# Side chains of a minibinder against an ATP-cone protein

The target is an ATP-cone domain-containing protein from Candidatus Woesebacteria.

Target sequence: MTLAVLKRDGTTEDWDSEKVRRSIVSSGGTTEEGESITKLIEVWAHRFAENDVVKSVDVKAKVIELMKAVNSAFTTAYEEYQKVR

Starting binder: NEELEEAKELLEKLKEAIVILRNLIIIFSKRNGKKDRESLRTLLNFLREIEEIKKEVKEEIKELEEEESQ

The predicted pose of the binder on its target:
């Protein structure tokens, strides 16, 4: 898997589905929500990427969209958690 | 062929994502809240997006297989 994430500070890192899963659970999502949403985000990111790079801000936006659909109660916590990145 | 194998792997992940989405849609279709309808709309829109990606990947696989046979 060659997908990379472009962070706000201009650095890049390799795609890490586990990091996405952990951030969802740390924000109040259930284990099942973390696993399911991460799998959806992974396939979306592969297609959304440009030259195998996806922006971290775009990943965060898509995660929030899906979390709102599944469990709006914890979406606010996820948004606050992601502001420091 | 590396490209072909990567496309086939993505197709399998897309099939799994569709199963996940369909199960979530079933859950929300049985609920009656206003927010449940909004959730259902979002999930249906995303399913449409994933199905379009799956169609594109299937076409890519077909093209790659034709190139190998020539």
């Amino acid at each position: 898997m060659t997908l990379a994430v472009l962070k706000r500070d201009g650095t890049t890192e390799d795609w890490d589905s586990e990091k996405v899963r952990r951030s969802i659970v740390s924000s109040g999502g259930t284990t099942e929500e973390g696993e399911s949403i991460t799998k959806l985000i992974e396939v979306w990111a592969h297609r959304f990427a440009e030259n195998d790079v996806v922006k971290s801000v775009d990943v965060k936006a898509k995660v929030i969209e899906l979390m709102k659909a599944v469990n709006s109660a914890f979406t606010t916590a996820y948004e606050e958690y992601q502001k420091v990145r | 062929n590396e490209e072909l194998e990567e496309a086939k792997e993505l197709l399998e992940k897309l099939k799994e994502a569709i199963v996940i989405l369909r199960n979530l849609i079933i859950i929300f279709s049985k609920r009656n809240g206003k927010k449940d309808r909004e959730s259902l709309r979002t999930l249906l829109n995303f399913l449409r997006e994933i199905e379009e990606i799956k169609k594109e990947v299937k076409e890519e696989i077909k093209e790659l297989e034709e190139e190998e046979s020539q």

All structures and binding outcomes here are computed predictions, not measurements.

## Binder helix 2 and the target from Lys62 to Ser72

Q: The binder's Thr42 rests against target Glu65 and Ala69. Suppose we introduce T42V. What happens to binding?

A: It likely improves. Val42 keeps only the Ala69 contact. Valine has a methyl where threonine has a hydroxyl, which may better suit that small nonpolar neighbour. This design becomes the parent, the best so far, on which later rounds build.

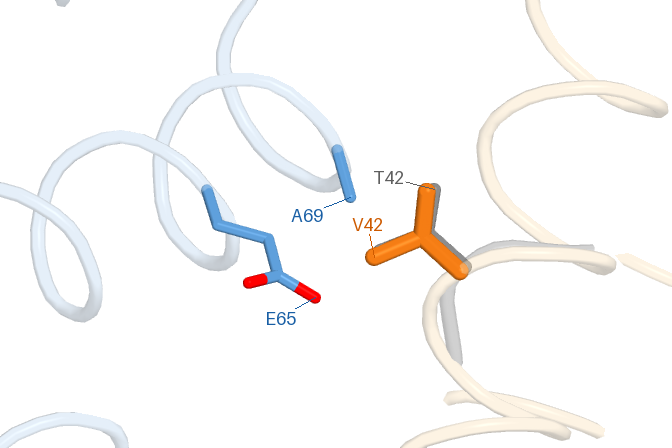
T42V beside target Glu65 and Ala69, with the old side chain gray, the new one orange and target residues blue. Here and below, any dashes link polar atoms that lie close in one sampled model; the text follows the consensus of the predictions, so the two can differ.

Q: The binder's Phe46 nestles among target Leu40, Trp44, Lys62 and Leu66. Any binding benefit from F46L?

A: None. It is a large predicted liability, and the binder cannot be placed reliably on the target. Leucine is also hydrophobic, but probably lacks the ring's reach and broad face. The parent keeps Phe46.

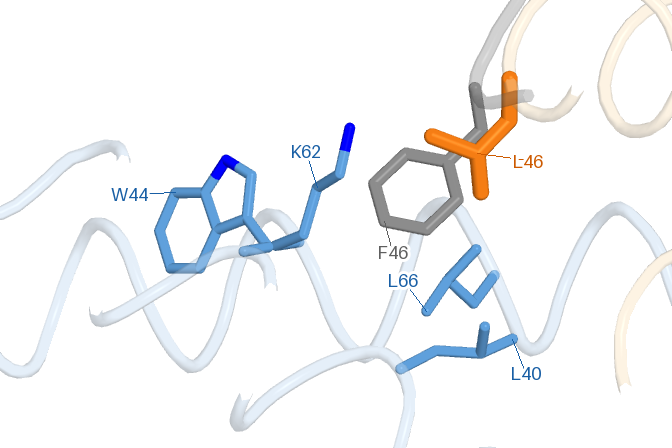
F46L with target Leu40, Trp44, Lys62 and Leu66.

Q: The binder's Lys35 only grazes target Ser72. How might K35V affect recognition of the target?

A: Predicted recognition suffers, so Lys35 stays. Val35 finds no lasting partner. Binder Leu43 gains contact with target Ala69, but Ser39 loses its hydrogen bond there and Val42 its packing, while binder Glu49 loses its salt bridge to target Lys62. The replacement may shift how the whole helix sits.

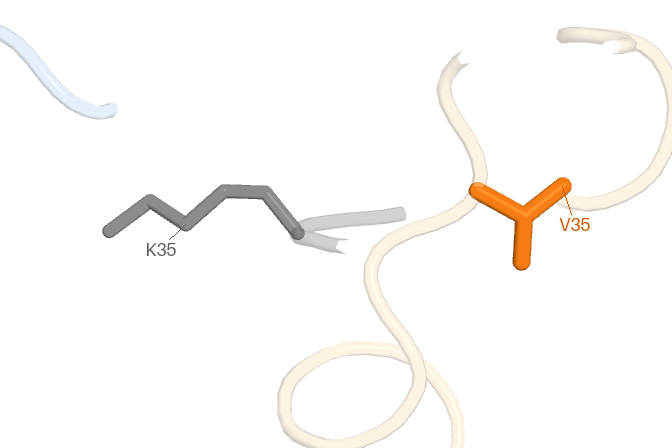
K35V, with no target residue near enough to be drawn.

## Both helices and the target from Lys39 to Arg47

Q: Glu16, on binder helix 1, lies against target Lys39 and forms a salt bridge with it. Suppose we make E16D. What becomes of binding?

A: It probably weakens, and the parent stands. Asp16 holds no consistent contact with the target. It keeps the charge but is one carbon shorter, and aspartate is also less favorable in a helix. Either could contribute.

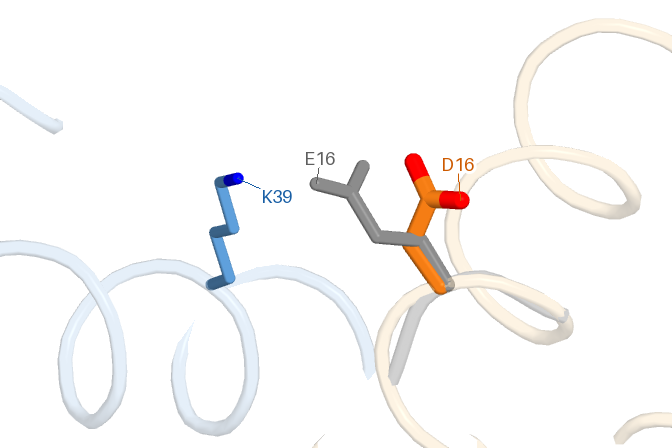
E16D with target Lys39.

Q: Binder Leu10 and Leu14 touch target His46 and Val43 respectively, while binder Glu49 and Glu56 form salt bridges with target Lys62 and Arg47. Any benefit from L10A/L14F/E49Q/E56A?

A: No, predicted binding is far worse, and all four are dropped. No dependable arrangement of the complex emerges. Removing two charges while reshaping two hydrophobic contacts may be too much, but this round cannot single out a cause.

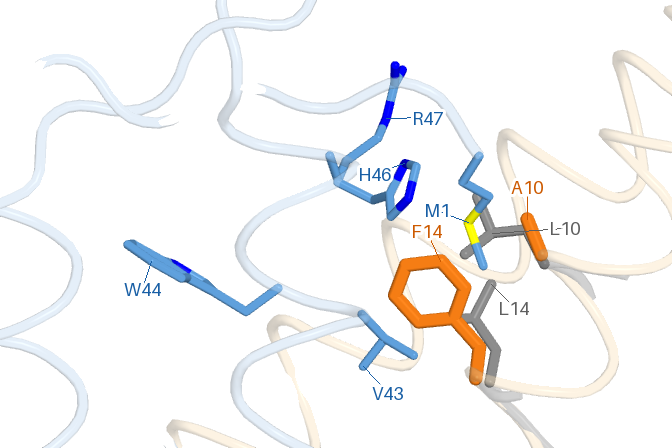
L14F and L10A with target Met1, Val43, Trp44, His46 and Arg47.

Q: Binder Leu14 meets target Val43, and Glu16 pairs with target Lys39. On helix 2, Ser39 hydrogen-bonds to the backbone of target Ala69, and Ile53 leans on target Arg47. How should we expect L14V/E16Q/S39K/I53T to affect recognition?

A: It suffers in the model, and the parent is unchanged. Val14 still meets Val43, Gln16 only brushes Lys39, and the binder's new Lys39 touches Ala69 without the hydrogen bond. Thr53 hydrogen-bonds to Arg47, and binder Ile50 gains contact with Val43. However, binder Phe28 leaves target Val70 and the Glu49 salt bridge breaks. The losses plausibly outweigh the gains.

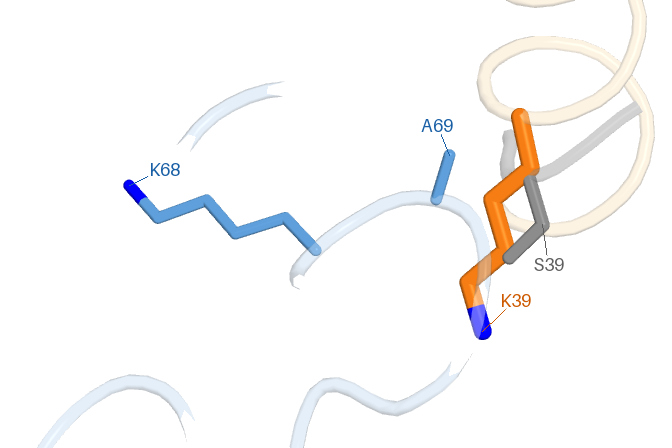
S39K with target Lys68 and Ala69.

Q: Suppose binder Ile53, lying against target Arg47, is the only residue changed. What does I53N do to binding?

A: Binding likely improves, and I53N joins T42V in the parent. Asn53 still lies against Arg47, and the gain comes despite losing the salt bridge from binder Glu49 to target Lys62. A polar amide may be more comfortable beside arginine, though the contacts do not explain the result.

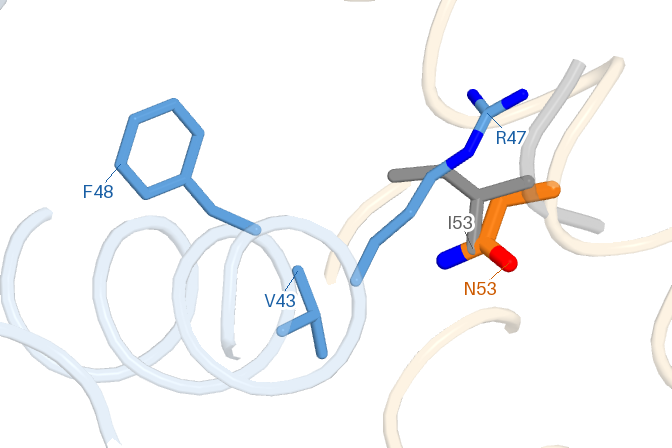
I53N with target Val43, Arg47 and Phe48.

Q: Binder Glu49 now only skims target Arg47 and Lys62. Is there anything to gain from E49D?

A: No predicted benefit and no harm, so Glu49 stays. Asp49 just reaches Arg47, and binder Asn53 gains a hydrogen bond to that arginine. With the salt bridge already gone, shortening this side chain probably has little to cost.

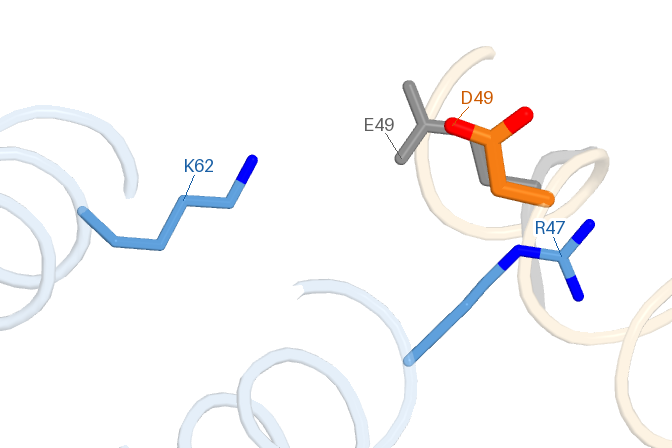
E49D with target Arg47 and Lys62.

## The middle of helix 2 and its surroundings

Q: Binder Phe46 sits among target Leu40, Trp44, Lys62 and Leu66. At target Arg47, binder Glu52 makes glancing contact, Asn53 packs and Glu56 forms a salt bridge. What might F46I/E52A/N53S/E56D mean for recognition?

A: Predicted recognition suffers greatly, leaving no trustworthy model of the complex, and the parent is retained. Losing the ring is a reasonable suspect given F46L, although the replacements around Arg47 could add to the damage.

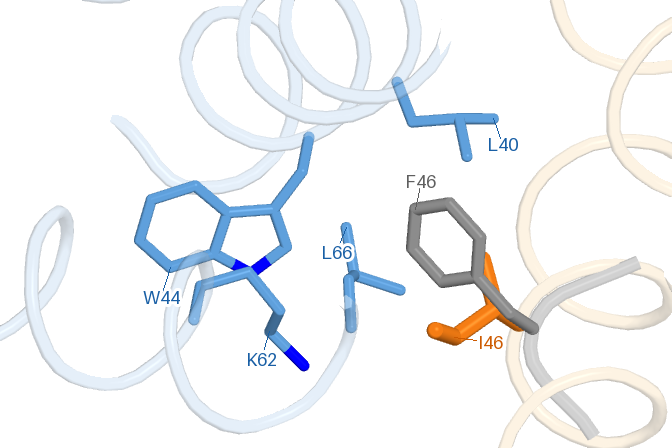
F46I with target Leu40, Trp44, Lys62 and Leu66.

Q: Binder Glu9 has no regular partner, Leu43 grazes target Val70, Phe46 occupies the site by target Trp44, and Glu49 skims target Arg47 and Lys62. Any binding benefit from E9R/L43E/F46I/E49R?

A: None. The set is a severe predicted liability and is discarded. The binder's position becomes uncertain, so new contacts cannot be read. Besides removing the ring, the set puts an acid near a valine and a positive charge near two others, any of which could hurt.

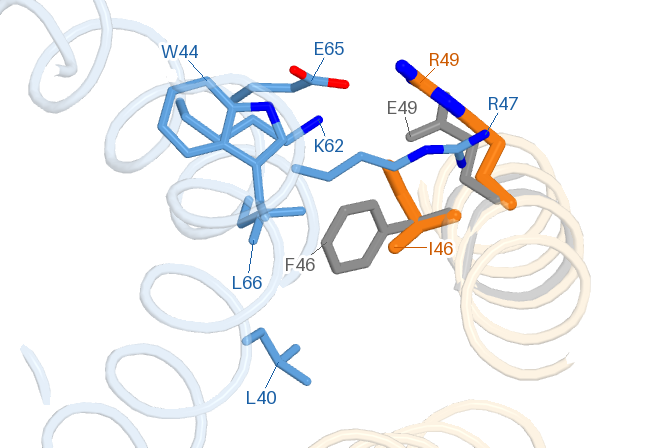
F46I and E49R with target Leu40, Trp44, Arg47, Lys62, Glu65 and Leu66.

Q: Binder Glu6 touches target Met1, while Glu9, Leu43 and Phe46 start as in the previous round. Can we work out the effect of E6R/E9G/L43F/F46K on recognition?

A: It falls sharply in the prediction, and the parent stays. Again no convincing complex forms. Lysine would bring charge into a largely hydrophobic site, and glycine may loosen helix 1. A new ring at position 43 does not rescue this combination.

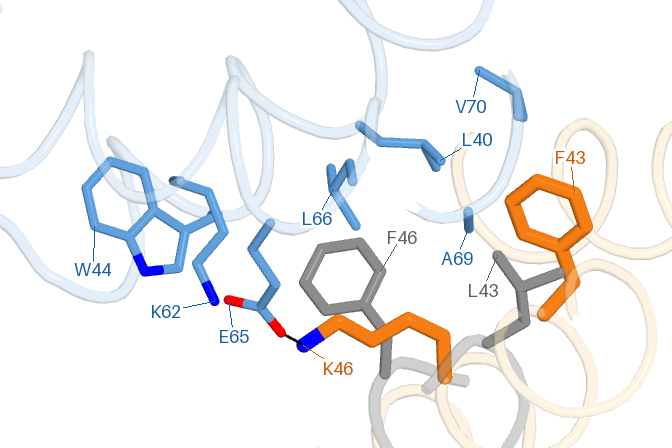
F46K and L43F with target Leu40, Trp44, Lys62, Glu65, Leu66, Ala69 and Val70.

## Along the face of helix 1

Q: Binder Leu14 rests on target Val43. Suppose we introduce L14Y. What happens to binding?

A: Probably little change at all, and the parent keeps leucine. Tyr14 preserves the Val43 contact and adds a hydrogen bond to that residue's backbone. Such a bond may do little more than replace one with water.

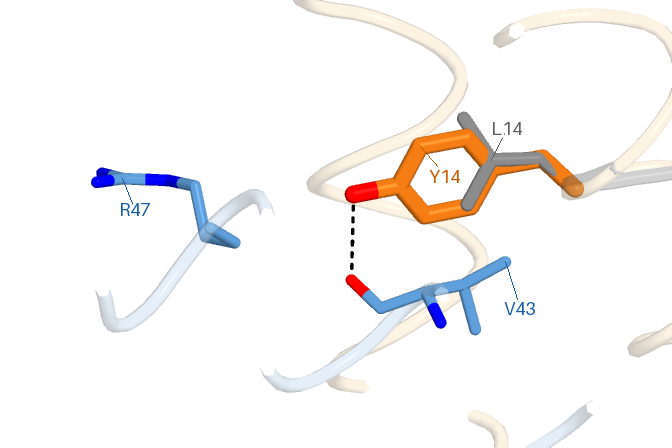
L14Y with target Val43 and Arg47.

Q: Binder Ile20 fits against target Ser36, Lys39 and Leu40. Does binding benefit from I20E?

A: No, it is a predicted liability, and Ile20 remains. Glu20 hydrogen-bonds to Ser36 and forms a salt bridge with Lys39, but gives up Leu40. Covering that hydrophobic residue seems to be worth more than the new polar contacts.

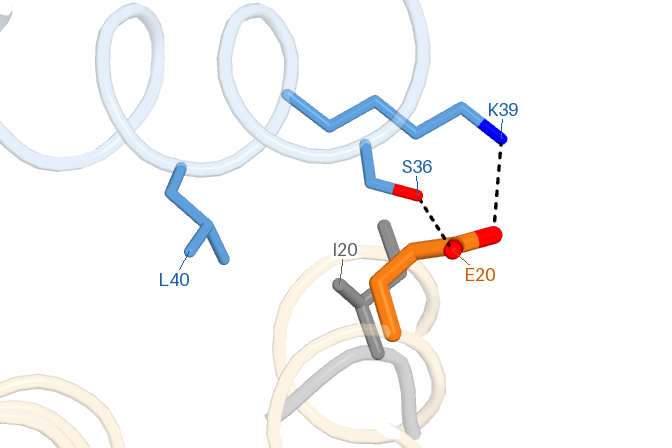
I20E with target Ser36, Lys39 and Leu40.

Q: Binder Glu6 touches target Met1, Lys13 forms a salt bridge with target Glu42, Leu14 meets target Val43, and Phe46 holds its usual site. How does recognition respond to E6F/K13N/L14V/F46L?

A: It is predicted to suffer heavily, so nothing carries forward. Phe6 keeps Met1, Asn13 trades Glu42 for a hydrogen bond to target Lys39, and binder Glu16 stops packing against that lysine. Val14 scarcely reaches Val43. Leu46 retains target Leu40 and Leu66 but misses Trp44 and Lys62, which suggests what the ring supplies, though the other replacements may share the blame.

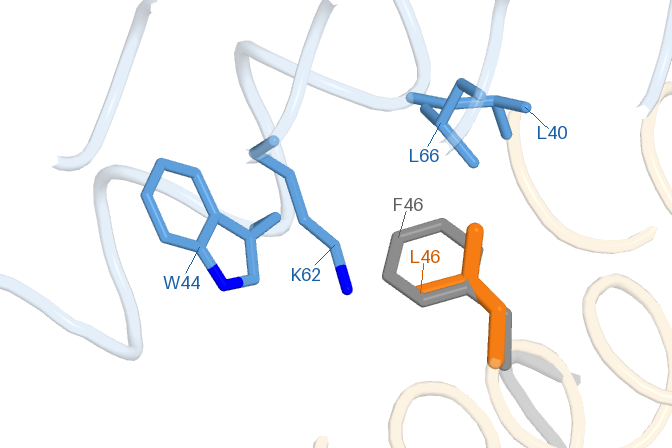
F46L among target Leu40, Trp44, Lys62 and Leu66.

Q: Binder Glu6 lies against target Met1. What should we expect of recognition with E6I alone?

A: It looks essentially the same in the model, and Glu6 stays. Ile6 also lies against Met1, so this contact appears to care little whether the side chain is charged or hydrophobic.

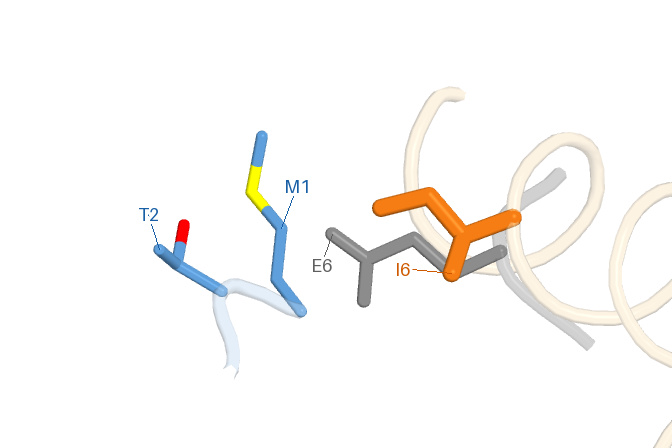
E6I with target Met1 and Thr2.

## Around target Val43

Q: Binder Leu14 rests on target Val43, which Ile50 only brushes. Glu16 pairs with target Lys39, and Asn53 leans on target Arg47. Suppose we introduce L14T/E16N/I50L/N53F. What happens to binding?

A: It likely improves, and all four enter the parent. Thr14 keeps Val43, Leu50 still only brushes it, and Asn16 retains a faint contact with Lys39 without the salt bridge. Phe53 spreads across target Val43, His46 and Arg47. That wider coverage may account for the gain, but no round tests N53F alone.

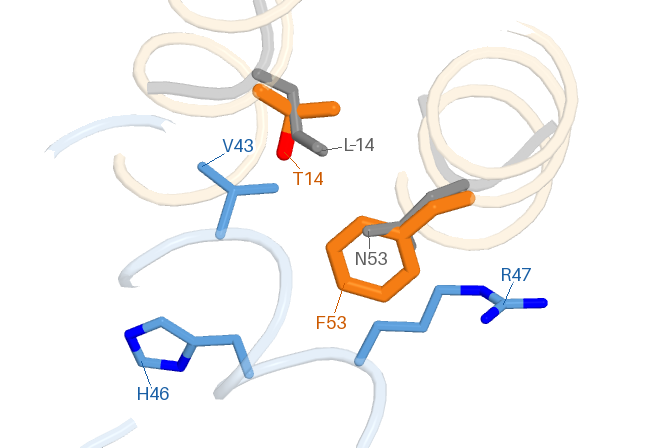
N53F and L14T with target Val43, His46 and Arg47.

Q: Binder Thr14 now sits against target Val43. Any binding benefit from T14V?

A: Neither benefit nor harm is predicted, so Thr14 stays. Val14 keeps the same contact, and binder Glu49 gains a backbone hydrogen bond with target Arg47. The exchange that helps at position 42 is neutral here, perhaps because either similarly shaped side chain covers Val43 adequately.

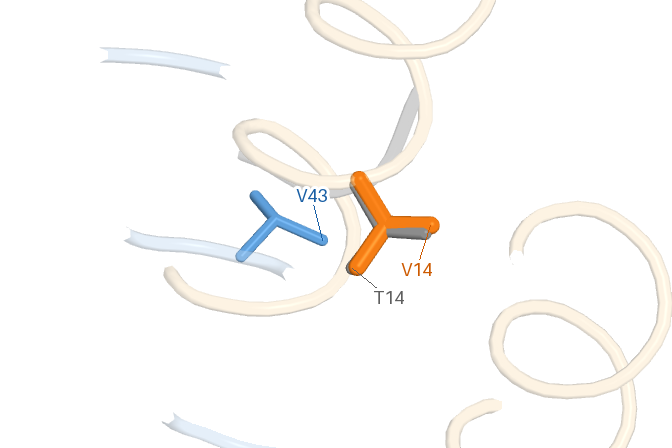
T14V with target Val43.

## The whole interface

The best design overall carries L14T/E16N/T42V/I50L/N53F. Its interface is modelled with confidence, and its predicted binding is far better than that of the starting binder.

Final binder: NEELEEAKELLEKTKNAIVILRNLIIIFSKRNGKKDRESLRVLLNFLRELEEFKKEVKEEIKELEEEESQ

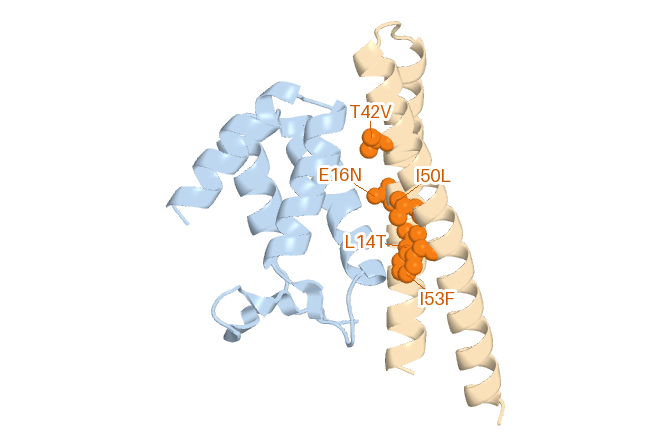
The final complex, with the target pale blue, the binder pale orange and side chains that differ from the start as orange spheres.

The predictions favor a hydrophobic centre shared between the two helices. Binder Phe46 covers target Leu40, Trp44, Lys62 and Leu66, and every variant lacking it fares far worse, even with leucine as the only change. Position 20 prefers nonpolar isoleucine to glutamate over target Leu40, and position 42 prefers valine to threonine beside target Ala69. At position 53, asparagine improves on isoleucine, while a phenylalanine spanning target Val43, His46 and Arg47 belongs to the best combination.

Around that centre, the final model has a salt bridge from binder Lys13 to target Glu42, and hydrogen bonds from binder Lys35 to target Ser72 and from binder Ser39 to the backbone of target Ala69. Binder positions 6, 14 and 49 tolerate the single replacements tried. The salt bridge at position 16 can be spared in the final combination, although E16D alone weakens predicted binding.

The predictions argue against removing the ring at position 46, putting valine at position 35, or trading the hydrophobic cover at position 20 for a charge, even one that brings a new salt bridge.